# Designing an Antibody Interface Against a SnoaL-like Domain

The target is a SnoaL-like domain-containing protein from Bacillales; the sequence shown may be one domain of it.

Target: MLKKDVAVSLSIGKFDEAHSYLSEDVKWNIVNDRVLNGFDKVEEYFKPISKYFDSVTTNFSVDEVIETEEKVVIVGTAVFYKNDEKINIIEACDVYFFDGNKVVELKSYCIPLDKEKWEDF

Starting antibody, heavy and light variable domains: VH: QVHLVQSGSELKKPGASVKVSCKASGYSISRLAIKWVRQAPGQGLEWMGWISAGLDFEAYAQGFTGRFVFSLDTSVDTAFLEISSLKTEDTGIYYCATGTRRRAPTFLSAADGLDVWGRGTLVTVSS VL: QSVLTQPPSASGTPGQSVNISCSGSSSNNEGSHMYWYQQLPGTAPKLLIYRNDNRPSGVPDRFSGSKSDTSASLAISGLRSEDEADYYCATDDYVLQEILFGGGTKLTVL

The predicted pose of the binder on its target:
Amino acid sequence: MLKKDVAVSLSIGKFDEAHSYLSEDVKWNIVNDRVLNGFDKVEEYFKPISKYFDSVTTNFSVDEVIETEEKVVIVGTAVFYKNDEKINIIEACDVYFFDGNKVVELKSYCIPLDKEKWEDF
Amino acid sequence: QVHLVQSGSELKKPGASVKVSCKASGYSISRLAIKWVRQAPGQGLEWMGWISAGLDFEAYAQGFTGRFVFSLDTSVDTAFLEISSLKTEDTGIYYCATGTRRRAPTFLSAADGLDVWGRGTLVTVSS
Amino acid sequence: QSVLTQPPSASGTPGQSVNISCSGSSSNNEGSHMYWYQQLPGTAPKLLIYRNDNRPSGVPDRFSGSKSDTSASLAISGLRSEDEADYYCATDDYVLQEILFGGGTKLTVL
């Protein structure tokens, strides 16, 4: 997979397709929440996320991809639905740091939008 | 400012049911995750679980997966805890609580500690 | 389930400092956050420390929290009689989406 394909897959929640590209010593900085060190802790954090994704419908838009030699930045918007109604909207920016073909660090900024702004989506 | 107002004390016999209310004011309950905590007489705080309208999600701690039911009525900004088939060991104070301090905005949890608590509802179960 | 261990009691005299420890499998995890609650007699718990070492508005700076790889600690300096209360550590379990409370520490100010 290309670096940008790995990054997009992780950002849209397709962890099974891309988890093999995470280094054993990967660091995930979830800004204003926690820092997870090591593949095992990152994998365990995905478990409740995966359960939530099974309970809702998600439409994720990749708004921008910025790629350098060692970094990929994904800017996106996730719209969550239950029973065909919007229940949440998150704007996200995920920064992926690569060493070779492995992700060695993730930095995530996740911003839930106030309900009055949902009409624009 | 968020406030949680709980219903008054209850005296029940074993086998009865009780429904404790927790009314939110100062903020719509649809934007809150309501956490329930039990404290038996002379004992510590015991996590029961939580419910969120915004996430359409509820979870119960292991000891609370049977006779304990969380619900919400967003039209009156009120959370409820219902306990059926009451036992004497259900005697205790039942707190509702929520967090209004933001941690990283995640789709599962955004609260950074429980900074708002109800006063508690004493439920006494005795024969 | 994981257990957070606190000493069942602690004591000090006015003006002294005390530390209340909190240890357990959840407090040993990198990425775990520690919270502290104060419960005055006959009242609901009150958030005292959030995310390891932060104080909510209105909590005096003589209360401080810390967390290491193996444990967490609540420090209370300049003890006052009104500090006599039960103190609970708590951590979030993000896998189970639960809060874990310690057993509590009864602080007596002599």

The structures and the binding outcomes described here were all predicted by computation, and none was measured.

## Heavy CDR-H3 and light CDR-L1 beside N32 and D33

The first step combined heavy A104E with light H33N (residues are numbered sequentially along each chain). Heavy A104 shared a backbone-to-backbone hydrogen bond with target N32. Light H33 hydrogen-bonded to the backbone of target D33 and packed against D33 and R34. The complex between the target and the A104E/H33N variant was predicted to bind more tightly than the parent sequence, so both changes were carried forward. Light N33 kept the hydrogen bond to the D33 backbone with a smaller side chain, while heavy E104 sat near D33, acid beside acid. Elsewhere, heavy S109 gained a hydrogen bond to target R34. The contacts do not cleanly explain the gain, since the new glutamate should, if anything, be repelled by D33.

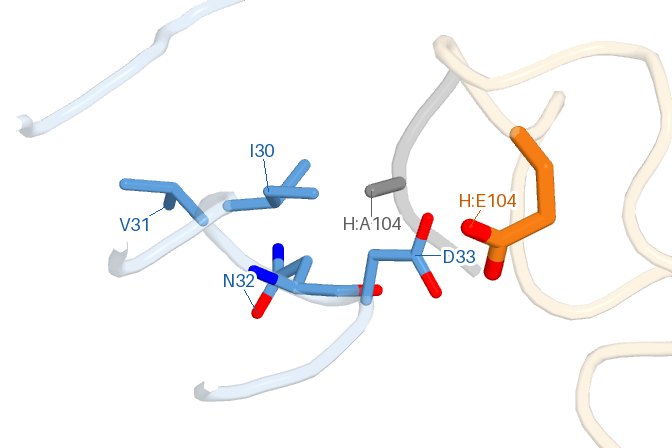
Heavy A104E beside target N32 and D33, with the old side chain in gray, the new one in orange and the target's residues in blue. Throughout, dashed lines are the polar contacts of just the one model drawn; only those that persist from model to model count as bonds in the text.

## Heavy CDR-H1 and CDR-H2, with the light-chain flank

The second step made three changes: heavy R31N, heavy G54R and light Y94F. Heavy R31 formed a salt bridge with target D114, heavy G54 made only slight contact with I87, and light Y94 packed on R34, L36, E44 and Y45. The predicted outcome of R31N/G54R/Y94F was a gain in binding to the target, and all three became part of the parent sequence. Heavy N31 now hydrogen-bonded to E116 and to the backbone of K115. Heavy R54 hydrogen-bonded to N88 and to the backbone of L113, and packed on N88 and P112. Light F94 kept every packing contact of the tyrosine. The long, polar arginine probably helped by reaching partners that glycine could not, though the three changes were never separated.

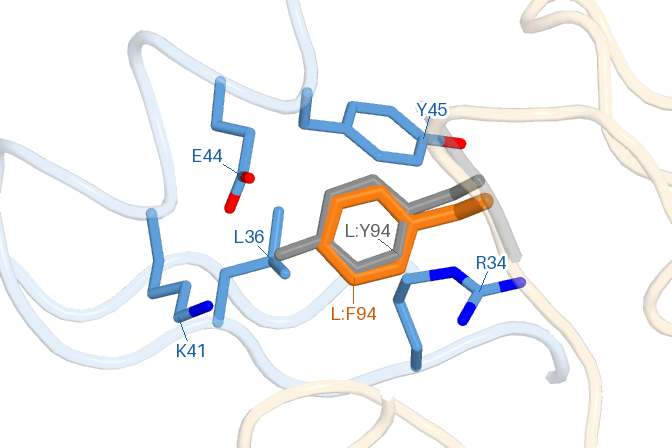
Light Y94F against target R34, L36, E44 and Y45.

The third step introduced heavy S28Y, light N33P and light R51P. Heavy S28 lay at the margin near target E116. Light N33 held the D33 backbone, and light R51 hydrogen-bonded to N32, both side chain and backbone, while packing on N32 and D33. Honestly, the S28Y/N33P/R51P mutant looked like a large step backward in the predictions, and the parent sequence stayed. The model placed it too uncertainly for new contacts to be read. Proline cannot supply the side-chain hydrogen bonds that N33 and R51 made, which probably contributed.

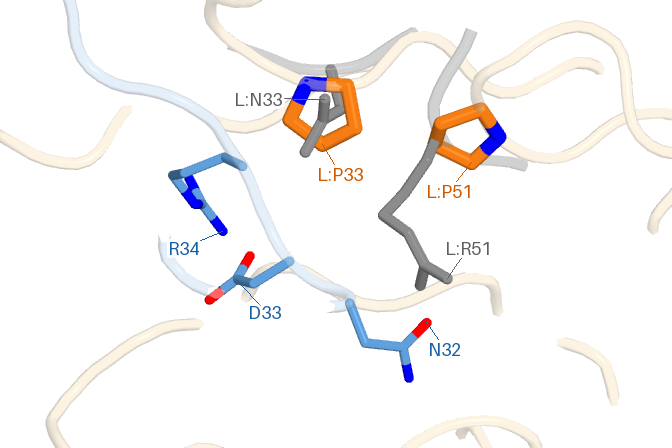
Light N33P and R51P near target N32, D33 and R34.

The fourth step tried heavy L55W, light R51M and light V95D. Heavy L55 packed on target Y52 and gave it a backbone hydrogen bond, light R51 was as before, and light V95 packed on E44. L55W/R51M/V95D left the predicted hold of the binder on the target, versus the parent sequence, about as it was, and none of the three was kept. Heavy W55 spread its packing over Y52, F53, F80, N88 and I90. Light M51 packed on N32 and D33 but lost the hydrogen bonds, and light D95 brought a negative charge near E44. Wider aromatic packing may have offset those losses.

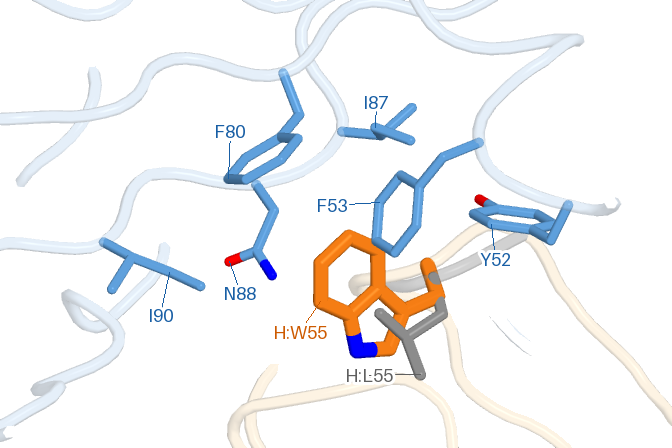
Heavy L55W facing target Y52, F53, F80, N88 and I90.

## Heavy CDR-H3 and the surface around Y52

The fifth step changed heavy L55P, P105L and A111S. Heavy L55 had its packing and backbone hydrogen bond at target Y52; heavy P105 lay lightly against D33 and P112, and heavy A111 lightly against R34. With L55P/P105L/A111S introduced, the predicted affinity of the binder for the target fell sharply, so the parent sequence was retained. No trustworthy placement emerged, so the contacts cannot say which change mattered. Proline's lack of a backbone N–H and its rigidity may have disturbed the CDR-H2 loop.

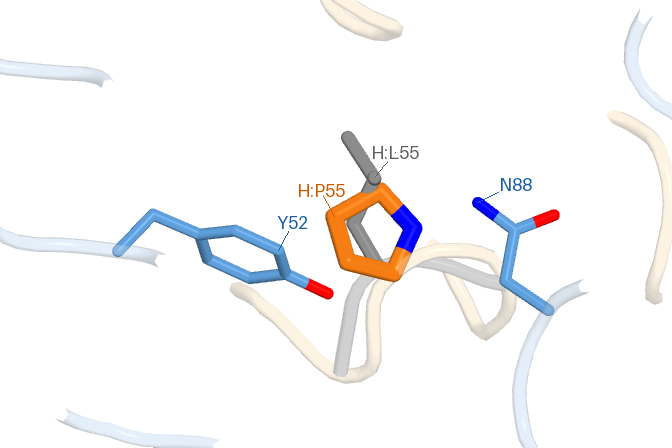
Heavy L55P near target Y52 and N88, with the variant laid onto the earlier design's pose.

The sixth step joined heavy R54K, heavy L108G and light G31F. Heavy R54 held target N88 and the L113 backbone, heavy L108 packed on Y52, and light G31 made a backbone hydrogen bond to R34. The complex between the target and the R54K/L108G/G31F variant was predicted to bind far less tightly than the parent sequence, which remained in place. Again the modelled pose was too unsure to interpret. Glycine has no side chain with which to replace leucine's packing, one plausible cost among three.

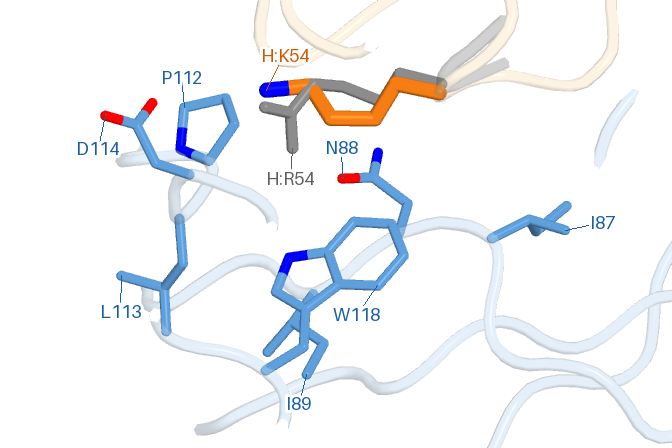
Heavy R54K near target N88, P112 and L113.

The seventh step paired heavy F107I with heavy A111L. Heavy F107 packed on target Y45 and I49, while heavy A111 only grazed R34. The predicted outcome of F107I/A111L was no real change in binding to the target, and the parent sequence was kept. Heavy I107 packed on Y52 instead, and heavy L111 found no lasting contact. Heavy E104 and T106 gained packing on P112, but heavy R103 lost a salt bridge with D114. Isoleucine probably served because it is still hydrophobic.

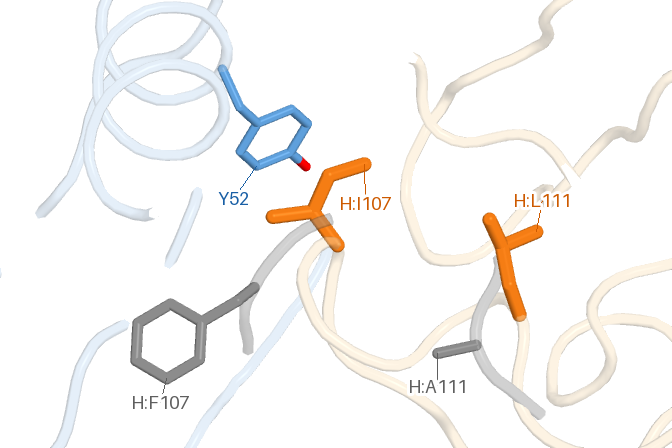
Heavy F107I and A111L beside target Y52, with the old binder laid onto the new pose.

The eighth step placed heavy G99S alongside light R51K. Heavy G99 had no steady target contact; light R51 hydrogen-bonded to target N32 and packed on N32 and D33. Honestly, the G99S/R51K mutant looked like a step backward by prediction, and the parent sequence stood. Light K51 kept both hydrogen bonds but lost the packing, and heavy S99 still touched nothing steadily. Meanwhile heavy R102 lost its salt bridge with D33. That lost charge pairing may account for some of the decline.

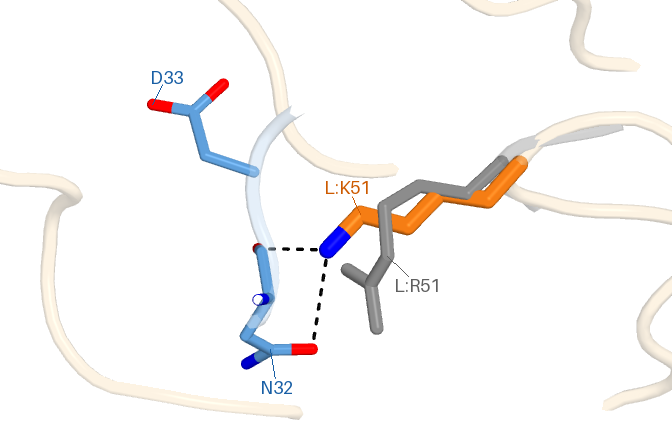
Light R51K beside target N32 and D33.

The ninth step altered heavy R102N, heavy F107L and light G31V. Heavy R102 paired its charge with target D33, hydrogen-bonded to the N32 backbone and packed on both residues. Heavy F107 packed on Y45 and I49, and light G31 made its backbone hydrogen bond to R34. R102N/F107L/G31V left the predicted hold of the binder on the target looser than the parent sequence's, so nothing was carried forward. Heavy N102 hydrogen-bonded to N32, heavy L107 packed on Y52, F53 and F80, and light V31 packed on L36. Neutral asparagine cannot form a salt bridge with D33, a likely part of the loss.

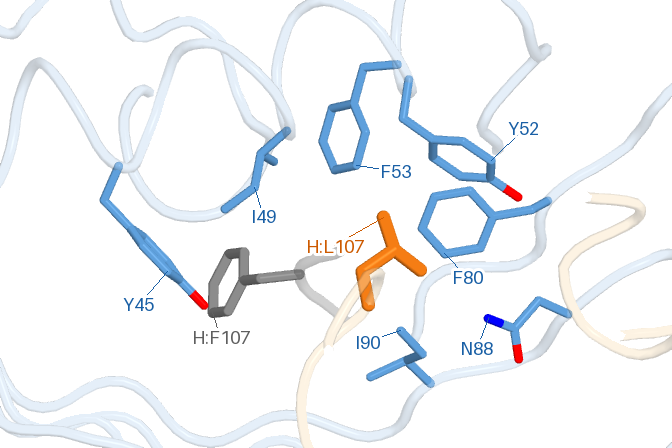
Heavy F107L among target Y45, I49, Y52, F53 and F80.

The tenth step brought in heavy L108Q and light S32A. Heavy L108 packed on target Y52, and light S32 made marginal contact with R34. With L108Q/S32A introduced, the predicted affinity of the binder for the target fell, and the parent sequence was unchanged. Heavy Q108 packed on Y45, heavy F107 gained packing on P48, and light E30 lost its packing on K41. Light A32 was as marginal as the serine. These mixed contacts give no clear reason.

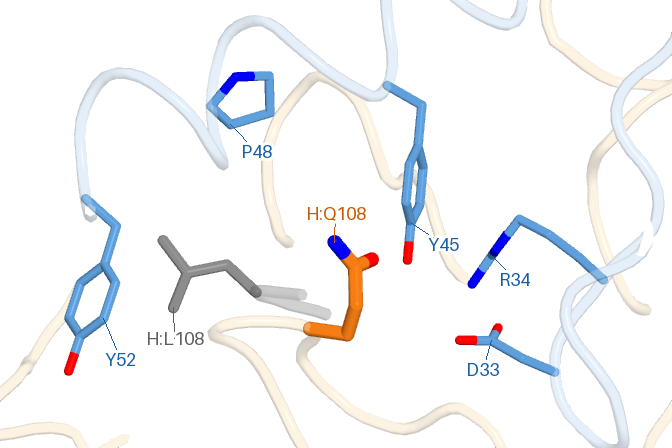
Heavy L108Q near target Y45, P48 and Y52.

The eleventh step set heavy R54D, heavy F107Q and light S32L together. Heavy R54 held target N88 and the L113 backbone, heavy F107 packed on Y45 and I49, and light S32 was marginal at R34. The complex between the target and the R54D/F107Q/S32L variant was predicted to bind less tightly than the parent sequence, which was kept. Heavy D54 only skimmed I87, heavy Q107 hydrogen-bonded to D33, and light L32 stayed marginal. The whole pose shifted, and heavy N31 lost its packing on D114 and its bond to the K115 backbone. Aspartate is shorter than arginine and oppositely charged, which probably cost the R54 contacts.

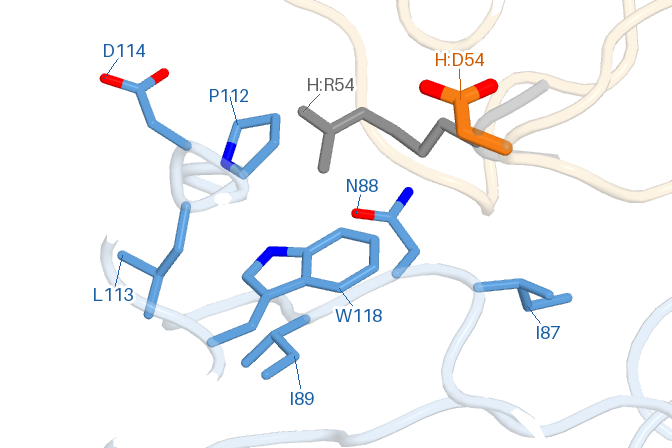
Heavy R54D near target I87, N88, P112 and L113.

## Light-chain acids facing N37, K41 and R34

The twelfth step made two conservative changes, light E30D and light D92E. Light E30 hydrogen-bonded to target N37 and packed on K41; light D92 formed a salt bridge with R34. The predicted outcome of E30D/D92E was a large loss of binding to the target, and the parent sequence was retained. Light D30 still packed on K41 but lost N37. Light E92 kept the salt bridge but came close to D33, where like charges repel. Side-chain length probably matters here, since charge was unchanged at both positions.

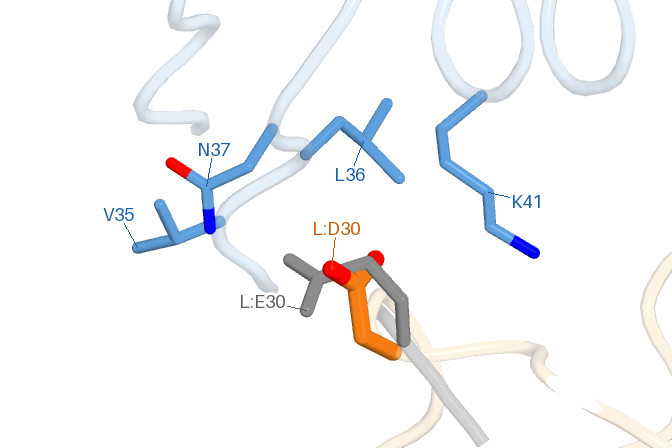
Light E30D near target N37 and K41.

## Heavy-chain contacts from E116 to Y52

The thirteenth step tested heavy S28H, L55Y and F107I. Heavy S28 sat at the margin by target E116, heavy L55 packed on and hydrogen-bonded to Y52, and heavy F107 packed on Y45 and I49. Honestly, the S28H/L55Y/F107I mutant looked like a wash in the predictions, and the parent sequence stayed. Heavy H28 gained a hydrogen bond to E116, heavy Y55 kept only the backbone bond to Y52, and heavy I107 packed on Y52, F53, F80 and I90. The gains and losses may simply have balanced.

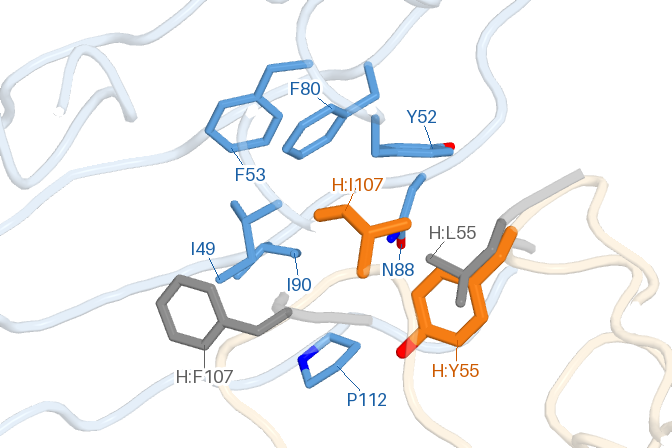
Heavy L55Y and F107I among target Y52, F53, F80 and I90.

The fourteenth step comprised heavy Y27F, heavy L108Y and light F94Y. Heavy Y27 hydrogen-bonded to and packed on target D114, heavy L108 packed on Y52, and light F94 packed on R34, L36, E44 and Y45. Y27F/L108Y/F94Y left the predicted hold of the binder on the target looser than the parent sequence's, and none was adopted. Heavy F27 made no steady contact, heavy Y108 moved to P48, and light Y94 no longer packed on E44. Phenylalanine lacks the hydroxyl of tyrosine, a probable reason for losing the D114 bond.

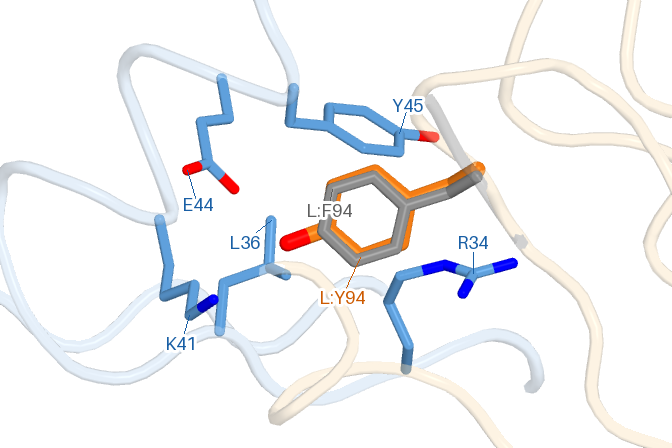
Light F94Y against target R34, L36, E44 and Y45.

The fifteenth step united heavy D56A, F107I and L108Q. Heavy D56 formed a salt bridge with target K82, heavy F107 packed on Y45 and I49, and heavy L108 packed on Y52. With D56A/F107I/L108Q introduced, the predicted affinity of the binder for the target rose, and all three changes entered the parent sequence. Heavy A56 made only slight contact with K82 and I87. Heavy I107 packed on P48 and Y52, heavy Q108 on Y45 and I49, and heavy P105 on C110 and P112. This fuller hydrophobic packing may have outweighed the lost salt bridge.

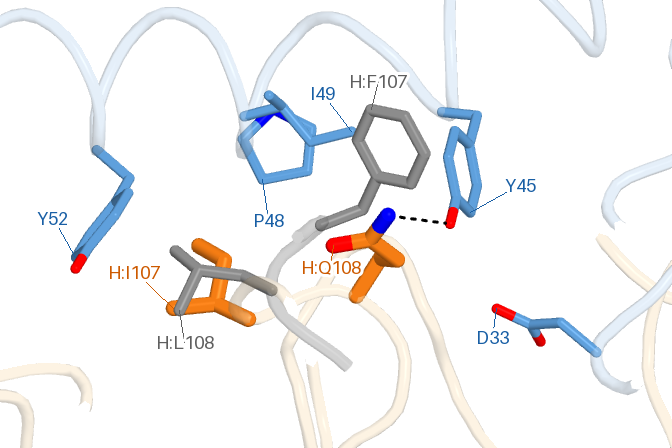
Heavy F107I and L108Q near target Y45, P48, I49 and Y52, with the old binder laid onto the new pose.

## The light-chain edge at K41 and E44

The sixteenth step coupled light E30D with light V95A. Light E30 hydrogen-bonded to target N37 and packed on K41, and light V95 lay lightly on E44 and P48. The complex between the target and the E30D/V95A variant was predicted to bind less tightly than the parent sequence, which therefore stood. Light D30 lost N37 and barely met K41, light A95 packed on E44, and light F94 lost its packing on R34. The shorter aspartate again probably fell short of N37.

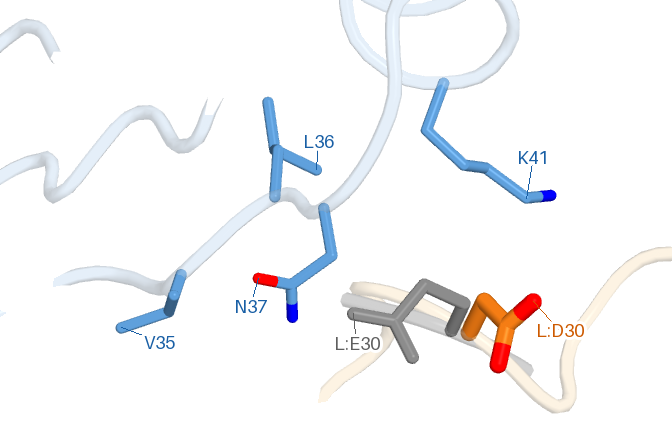
Light E30D near target N37 and K41.

## The best design

The best design was the one from the fifteenth step. It was predicted to bind far better than the starting antibody, with moderate confidence in its interface.

Final antibody: VH: QVHLVQSGSELKKPGASVKVSCKASGYSISNLAIKWVRQAPGQGLEWMGWISARLAFEAYAQGFTGRFVFSLDTSVDTAFLEISSLKTEDTGIYYCATGTRRREPTIQSAADGLDVWGRGTLVTVSS VL: QSVLTQPPSASGTPGQSVNISCSGSSSNNEGSNMYWYQQLPGTAPKLLIYRNDNRPSGVPDRFSGSKSDTSASLAISGLRSEDEADYYCATDDFVLQEILFGGGTKLTVL

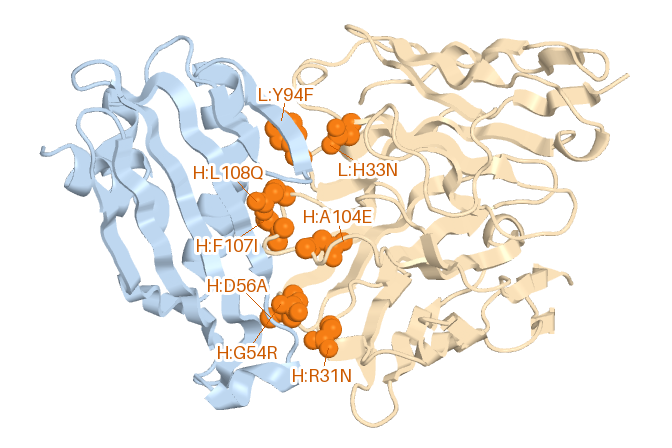
The whole final complex, with the target in pale blue, the binder in pale orange and the side chains that differ from the start as orange spheres.

## What this target wants from a binder

The predictions favored a polar heavy chain around N88 and D114. Arginine at heavy 54 suited N88 and the L113 backbone; lysine and aspartate there appeared only in weaker variants, though always with other changes. Heavy N31 and Y27 supplied further polar contacts near D114.

Around Y52, heavy 55 tolerated leucine, tryptophan or tyrosine. Isoleucine at heavy 107 never accompanied a predicted loss, whereas leucine and glutamine did. Heavy 108 gave no simple rule: glutamine appeared in one weaker and one stronger variant. Heavy R102 offered a positive charge to D33.

On the light chain, the predictions favored glutamate at 30, aspartate at 92, asparagine at 33 and phenylalanine at 94. Position 31 seemed to want glycine, as both larger replacements came in weaker variants. Light R51 was less clear-cut, since methionine held level in company while lysine did not.

Prolines in the binding loops are best avoided: both steps that added them were predicted to lose heavily. Extra acids near D33 or E44 call for caution rather than a ban, because heavy E104 and light D95 were both tolerated. Most changes were tried in groups, so these preferences remain provisional.